The target, a DUF3791 domain-containing protein from the FCB group: MDDKYKIPYINACIRAFAKRFSLSVKNAFLYLYRFKGVDFLNDFYSVEHLQSIDDAVDDLIVICKKNGGLLI

The starting binder, a nanobody numbered sequentially along its chain: EVQLVESGGGLVQPGGSLTLSCAASGSVFEILAVAWYRQAPGKKRELVAGIKPTGKIVYMDSVKGRFTISRDNAKNSVYLQMNSLRAEDTAVYYCAARVLDESGVLRAYWGQGTLVTVSS

A model of the two together, with the target as the first chain:
């Protein structure tokens, strides 16, 4: 899989997550980093980028909650 | 520790069917996401199908309608039913999973692959 668009994609997911929960982008990133959301996007980019950004945010909510996050 | 093992590959004629299995063993608490990938000789590894953490399923266009991904959580297993096989489906097939172990650690795992050969 060509990774040249992966970083911009991850950034878009972080911004959308921030918007969903009314967080600053910094706080959204810190939450997603702590609870393995960023790791998930990096690992499963090939699956996630084929769907909408909102679908990716739904996946991030599930992953982070399973790894100790409280945002639903 | 967690290990993924693929099985079910083999030689099949065009138009035939195979079922690939991927079993997760070890300290598995929950499988959160799964995907099948394939790599033909001289080509890049490509996604075939995946099940996202929400349970939604994704297929690449070239296999849609012919392949079905499924899972059996009680057996910690993932399946790929491959129907109407074509020569271009010849590849080593890999399963990948994001697995939460019983210590609460979430990691990505890959199997070693199973060869599917579709030969006229």
């Amino acid at each position: 899989m060509d990774d040249k668009y992966k970083i911009p994609y991850i950034n878009a997911c972080i911004r959308a997550f921030a918007k969903r929960f009314s967080l600053s982008v910094k706080n959204a990133f810190l939450y997603l980093y702590r609870f393995k959301g960023v790791d998930f996007l990096n690992d499963f980019y090939s699956v996630e980028h084929l769907q909408s950004i909102d679908d990716a945010v739904d996946d991030l909510i599930v992953i982070c909650k399973k790894n100790g996050g409280l945002l639903i | 520790e967690v290990q993924l093992v693929e099985s079910g590959g083999g030689l099949v004629q065009p138009g035939g069917s195979l079922t690939l299995s991927c079993a997760a063993s070890g300290s598995v608490f929950e499988i959160l996401a799964v995907a099948w990938y394939r790599q033909a000789p001289g080509k890049k590894r490509e996604l075939v199908a995946g099940i996202k953490p929400t349970g939604k399923i994704v297929y690449m266009d070239s296999v849609k309608g012919r392949f079905t991904i499924s899972r059996d959580n009680a057996k910690n297993s993932v399946y790929l039913q491959m129907n109407s096989l074509r020569a271009e489906d010849t590849a080593v097939y890999y399963c990948a999973a994001r697995v939460l172990d019983e210590s609460g650690v979430l990691r990505a795992y890959w199997g070693q692959g199973t060869l599917v050969t579709v030969s006229s």

The site was mostly helical. Its hydrophobic residues, Phe40, Phe44, Val47, Val62 and Ile63, lay among the acidic Asp43, Glu48, Asp55, Asp58 and Asp59, with Lys66 supplying a positive charge. The nanobody met this surface with all three CDR loops and part of its framework. Every structure and every verdict on binding here came from prediction, not measurement.

The first candidate carried A96I in CDR3, where the binder's alanine only grazed target Phe44. With this swap, predicted binding suffered. Isoleucine did rest against Phe44, but binder Tyr37 lost its hydrogen bond to target Ser46, suggesting that the extra bulk disturbed its surroundings.

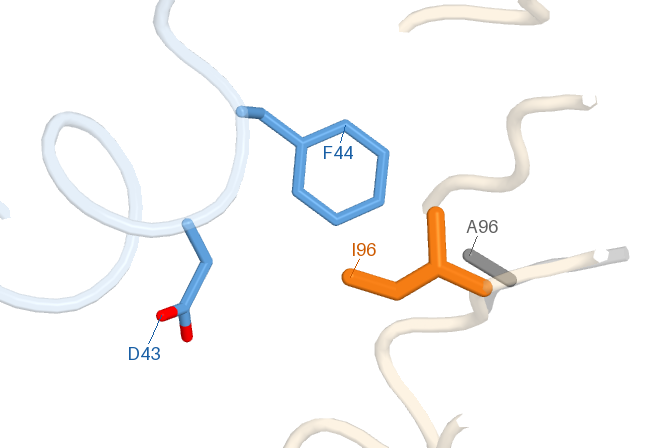
A96I beside target Asp43 and Phe44, with the old side chain gray, the new one orange and target residues blue. In every panel, a dashed line is a polar contact in that particular model; the text goes by what most predictions agree on, which may be fewer bonds.

P53R replaced a CDR2 proline nestled among target Phe40, Asp59, Val62 and Ile63. The complex was predicted to be far less stable. No reliable pose emerged, but a long, charged arginine probably fitted this largely hydrophobic hollow poorly.

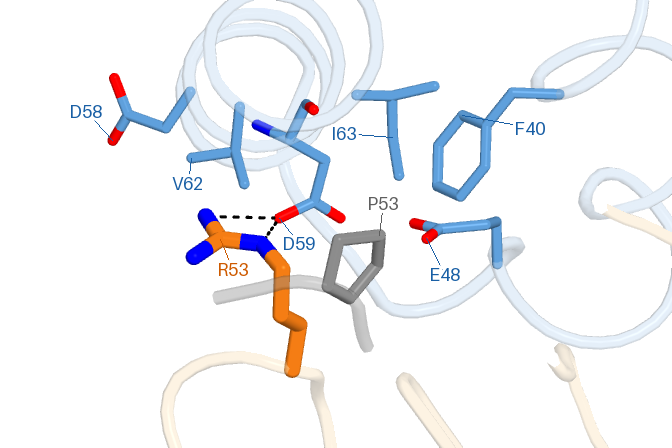
P53R with target Phe40, Asp59, Val62 and Ile63.

L106Q changed a CDR3 leucine that leaned on target Ile63. With it applied, modelled binding was greatly enhanced, and this candidate became the running best. Glutamine hydrogen-bonded to the Ile63 backbone and touched target Asn67, while binder Arg98 gained a hydrogen bond to the backbone of target Lys36 and a salt bridge to target Asp39. The amide probably satisfied polar groups that leucine could not.

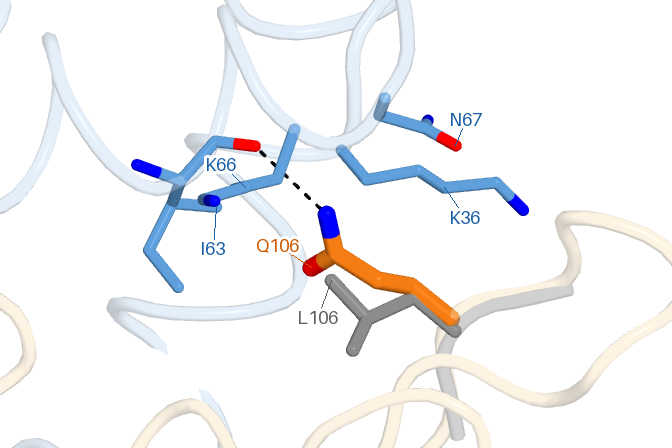
L106Q with target Lys36, Ile63, Lys66 and Asn67.

Next came A33E in CDR1, where the alanine sat against target Phe44. The result was predicted to bind much more loosely than the running best. Glutamate reached target Phe40 as well, but brought its charge near target Glu48 and Asp59, and binder Thr54 lost its backbone hydrogen bond to Asp59. Repulsion likely outweighed the added packing.

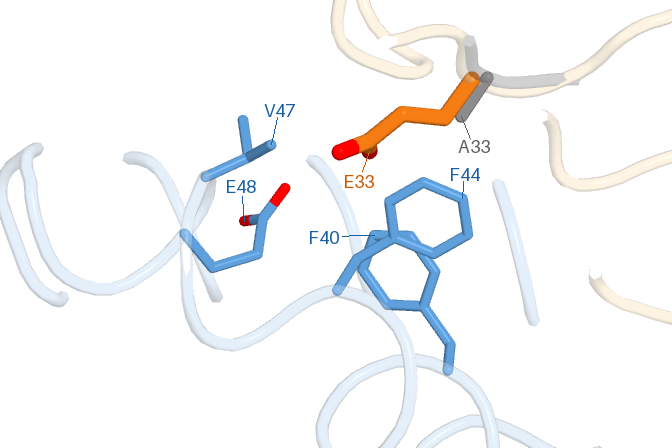
A33E with target Phe40, Phe44, Val47 and Glu48.

P53R was then tried on the binder carrying Gln106, again removing the proline from target Phe40, Asp59, Val62 and Ile63. Adding it made computed binding much weaker. As before, the binder could not be placed with confidence, so a poor fit for arginine remained an inference.

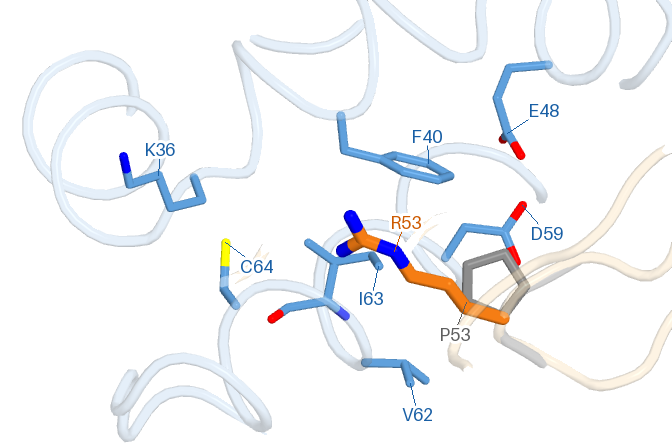
The P53R variant laid onto the earlier design's pose, with target Phe40, Asp59, Val62 and Ile63.

K52F and P53Y changed that proline together with its CDR2 neighbour, a lysine that touched target Val47 and Asp59 and hydrogen-bonded to target Gln51. Predicted binding suffered badly. Phe52 took over the proline's contacts, Tyr53 lay against target Lys66, and binder Thr54 lost its hydrogen bonds to target Asp59. The bulky rings seemed to have pushed the loop out of register.

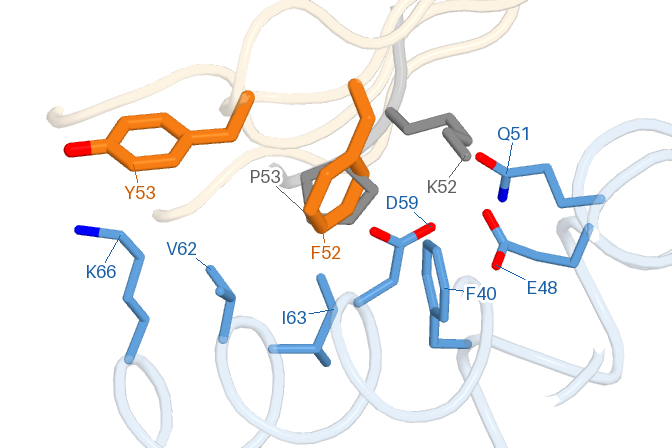
K52F and P53Y with target Phe40, Asp59, Val62, Ile63 and Lys66.

Another candidate paired K52E, at the lysine beside target Val47, Gln51 and Asp59, with L100I, at a CDR3 leucine that brushed target Lys66. The modelled complex was much less stable. Ile100 settled against Lys66, but Glu52 sat close to target Glu48 and Asp59, and binder Arg98 lost its bonds to target Lys36 and Asp39. Repulsion between acids was a plausible cause, though neither swap was tested alone.

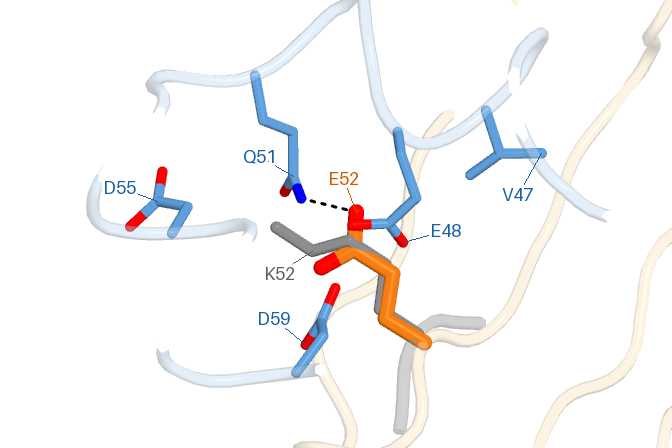
K52E with target Val47, Glu48, Gln51 and Asp59.

T54H and R98F came together. In CDR2, Thr54 touched target Asp58 and hydrogen-bonded to Asp59. In CDR3, Arg98 lay across target Phe40 and Phe44, bonded to the Lys36 backbone and formed salt bridges with Asp39 and Asp43. With both swaps applied, expected binding was sharply reduced. His54 kept the hydrogen bonds, and Phe98 packed broadly but gave up arginine's polar links. Either crowding by histidine or a ring covering the target's acids could have been responsible.

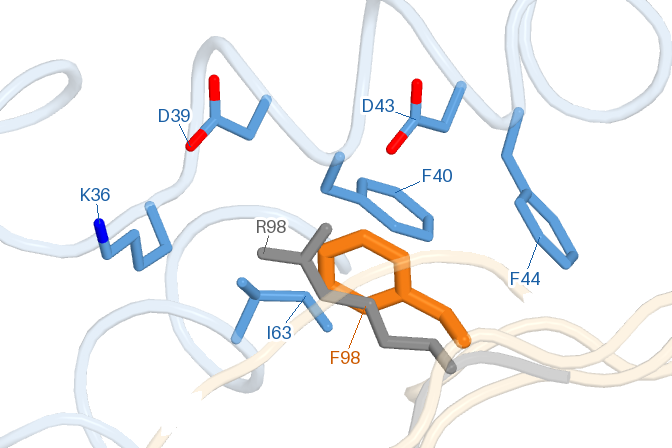
R98F with target Asp39, Phe40, Asp43, Phe44 and Ile63.

T54S and L100V shortened both the threonine on target Asp58 and Asp59 and the leucine skimming target Lys66. This candidate was a looser predicted binder than the running best. Ser54 preserved the hydrogen bonds to Asp59 but not the packing, and Val100 made no lasting contact with the target. Lost surface contact at either position may have been the cost.

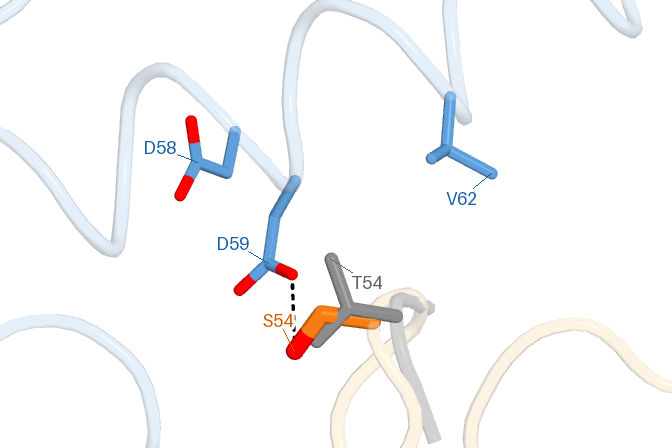
T54S with target Asp58, Asp59 and Val62.

K52Q put a neutral amide in place of the lysine lying along target Val47, Gln51 and Asp59. The swap was predicted to weaken binding. Glutamine stayed against Val47 and hydrogen-bonded to target Glu48 and Asp59, while binder Tyr37 lost its packing against target Ser46. These contacts did not clearly explain the decline.

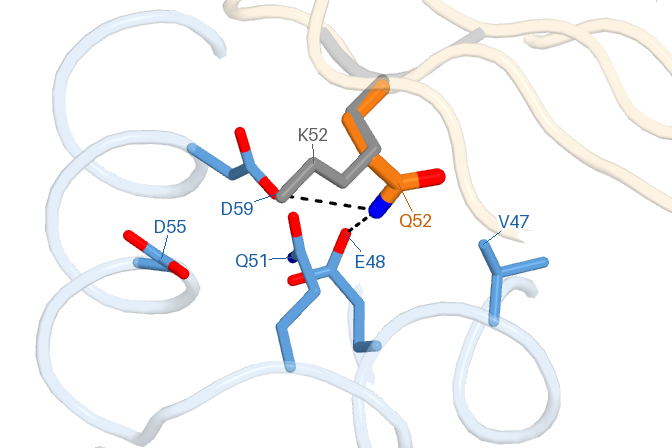
K52Q with target Val47, Glu48, Gln51 and Asp59.

P53N, at the proline in the target's hydrophobic hollow, was combined with A108S, at a CDR3 alanine resting on target Asp43. Computed binding suffered heavily. The nanobody adopted a different pose, with Asn53 finding no steady partner and Ser108 meeting target Leu50 and the Ser46 backbone. Losing the proline may have unmoored the loop, although the serine could also have contributed.

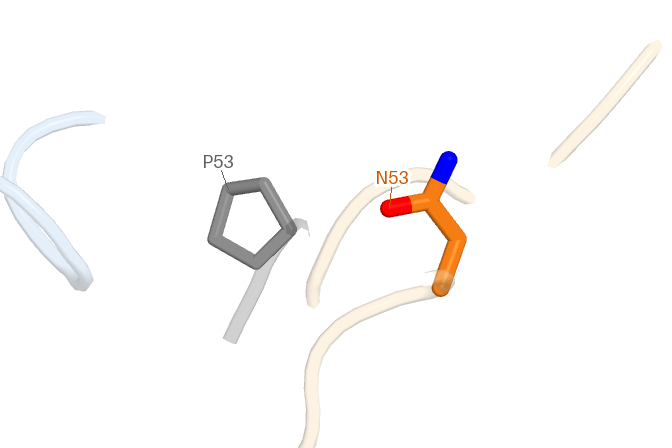
P53N, with the old binder laid onto the new pose.

A33M and R98A enlarged the alanine on target Phe44 and trimmed the arginine spanning target Lys36, Asp39, Phe40, Asp43 and Phe44. The complex was predicted to be more stable, and both swaps joined the running best. Met33 reached target Phe40, Phe44 and Val47, while Ala98 still touched Phe44. Binder Gln106 traded its hydrogen bond to the target's Ile63 backbone for one to Asn67. Flexible, uncharged methionine plausibly covered the aromatic patch as arginine withdrew, but the credit belonged to the pair.

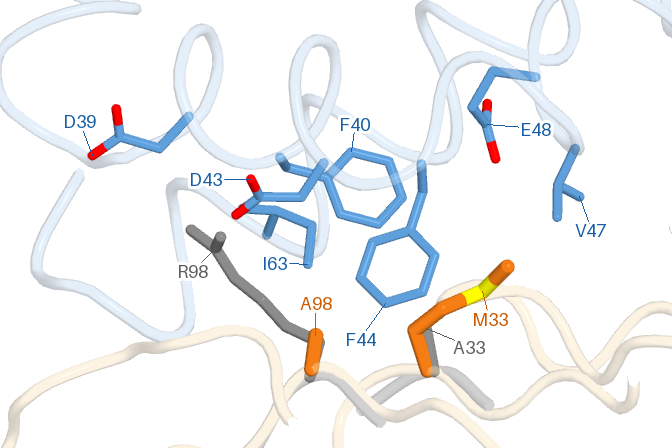
A33M and R98A with target Asp39, Phe40, Asp43, Phe44 and Val47.

K52N replaced a lysine that now touched target Val47 and formed a salt bridge with target Asp59. With asparagine there, predicted binding was roughly maintained, and the running best stayed as it was. Asn52 hydrogen-bonded to target Gln51 and Asp59, and binder Val58 gained contact with target Val47 and Leu50, perhaps offsetting the lost salt bridge.

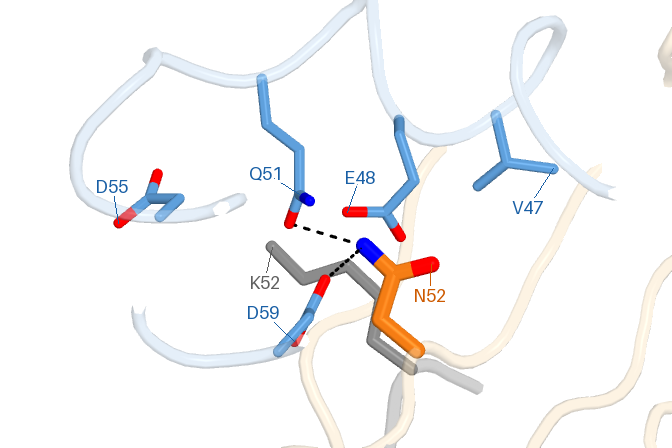
K52N with target Val47, Glu48, Gln51 and Asp59.

P53N was then evaluated alone, removing the ring that met target Phe40, Asp59, Val62 and Ile63. The modelled binder held more loosely than the running best. Asparagine only skimmed target Val62 and Lys66, and binder Thr54 lost some of its grip on target Asp58 and Asp59. Proline apparently both filled the hollow and positioned its neighbour.

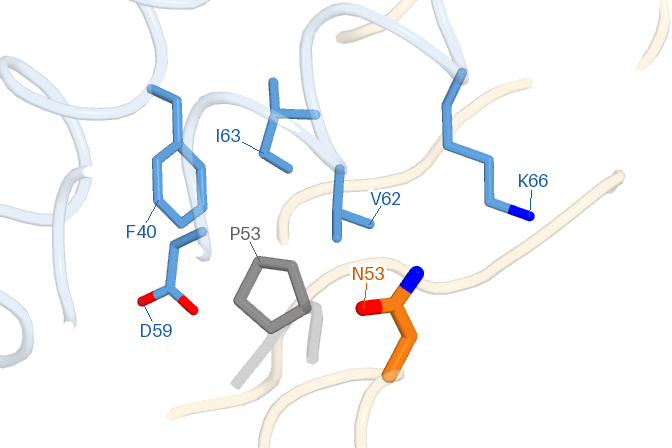
P53N with target Phe40, Asp59, Val62, Ile63 and Lys66.

K52A and P53K effectively moved the lysine from its place by target Val47 and Asp59 into the proline's hydrophobic seat. Together they made predicted binding far weaker. Ala52 hardly reached the target, while Lys53 touched target Asp59 and Val62 but missed Phe40 and Ile63 and approached the like charge of Lys66. Lost packing and repulsion were likely factors, though the swaps were not separated.

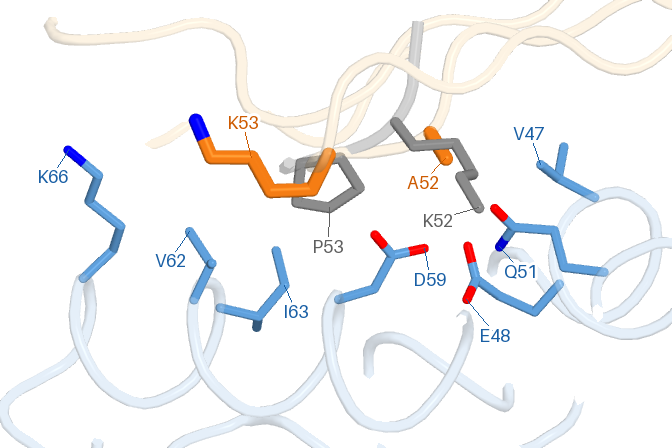
K52A and P53K with target Val47, Asp59, Val62, Ile63 and Lys66.

K52T placed a short, branched residue where lysine touched target Val47 and paired with Asp59. Predicted binding improved, and the swap was kept. Threonine itself made only glancing contacts, but binder Leu47, Lys56 and Val58 gained packing against target Ser46, Asp55 and Val47, respectively. Its shape may have let those neighbours settle, since its own contacts did not explain the gain.

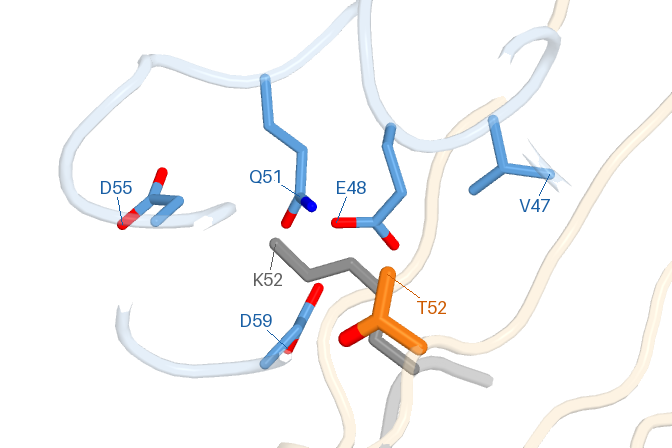
K52T with target Val47, Glu48, Gln51, Asp55 and Asp59.

The best design overall carried A33M, K52T, R98A and L106Q. Its interface was modelled with confidence, and it was predicted to bind far better than the starting nanobody.

Its sequence: EVQLVESGGGLVQPGGSLTLSCAASGSVFEILMVAWYRQAPGKKRELVAGITPTGKIVYMDSVKGRFTISRDNAKNSVYLQMNSLRAEDTAVYYCAAAVLDESGVQRAYWGQGTLVTVSS

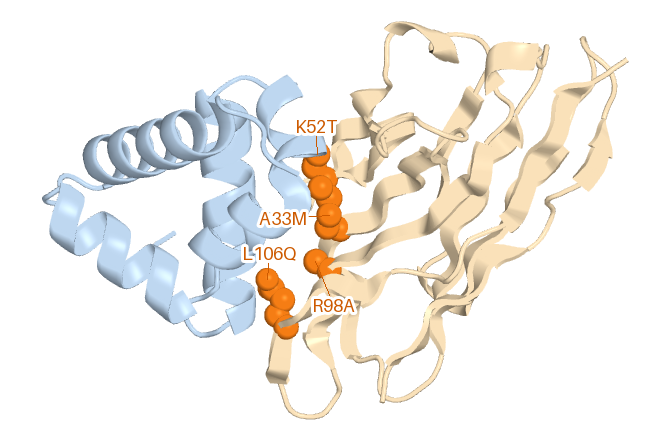
The whole final complex, with the target pale blue, the binder pale orange and side chains that differ from the start as orange spheres.

Against this target, the predictions favored a CDR2 anchored by Pro53 in the hollow lined by target Phe40, Val62 and Ile63, with binder Thr54 both packing against and hydrogen-bonding to target Asp59. They favored a flexible hydrophobic residue at binder position 33, paired with a small one at 98, over the target's phenylalanines. Binder position 106 preferred a hydrogen-bonding amide to leucine, and position 52 did best with compact threonine, needing no salt bridge. Around this core, binder Glu30 paired with target Lys66, Leu32 covered target Ile63, and framework Tyr37 and Leu47 held target Ser46 and Val47.

The predictions argued against replacing the binder's Pro53, since every candidate that did so fell behind, and against placing acidic side chains near target Glu48 and Asp59. They also suggested caution with added bulk, as at binder position 96, where a new contact came at the expense of existing ones.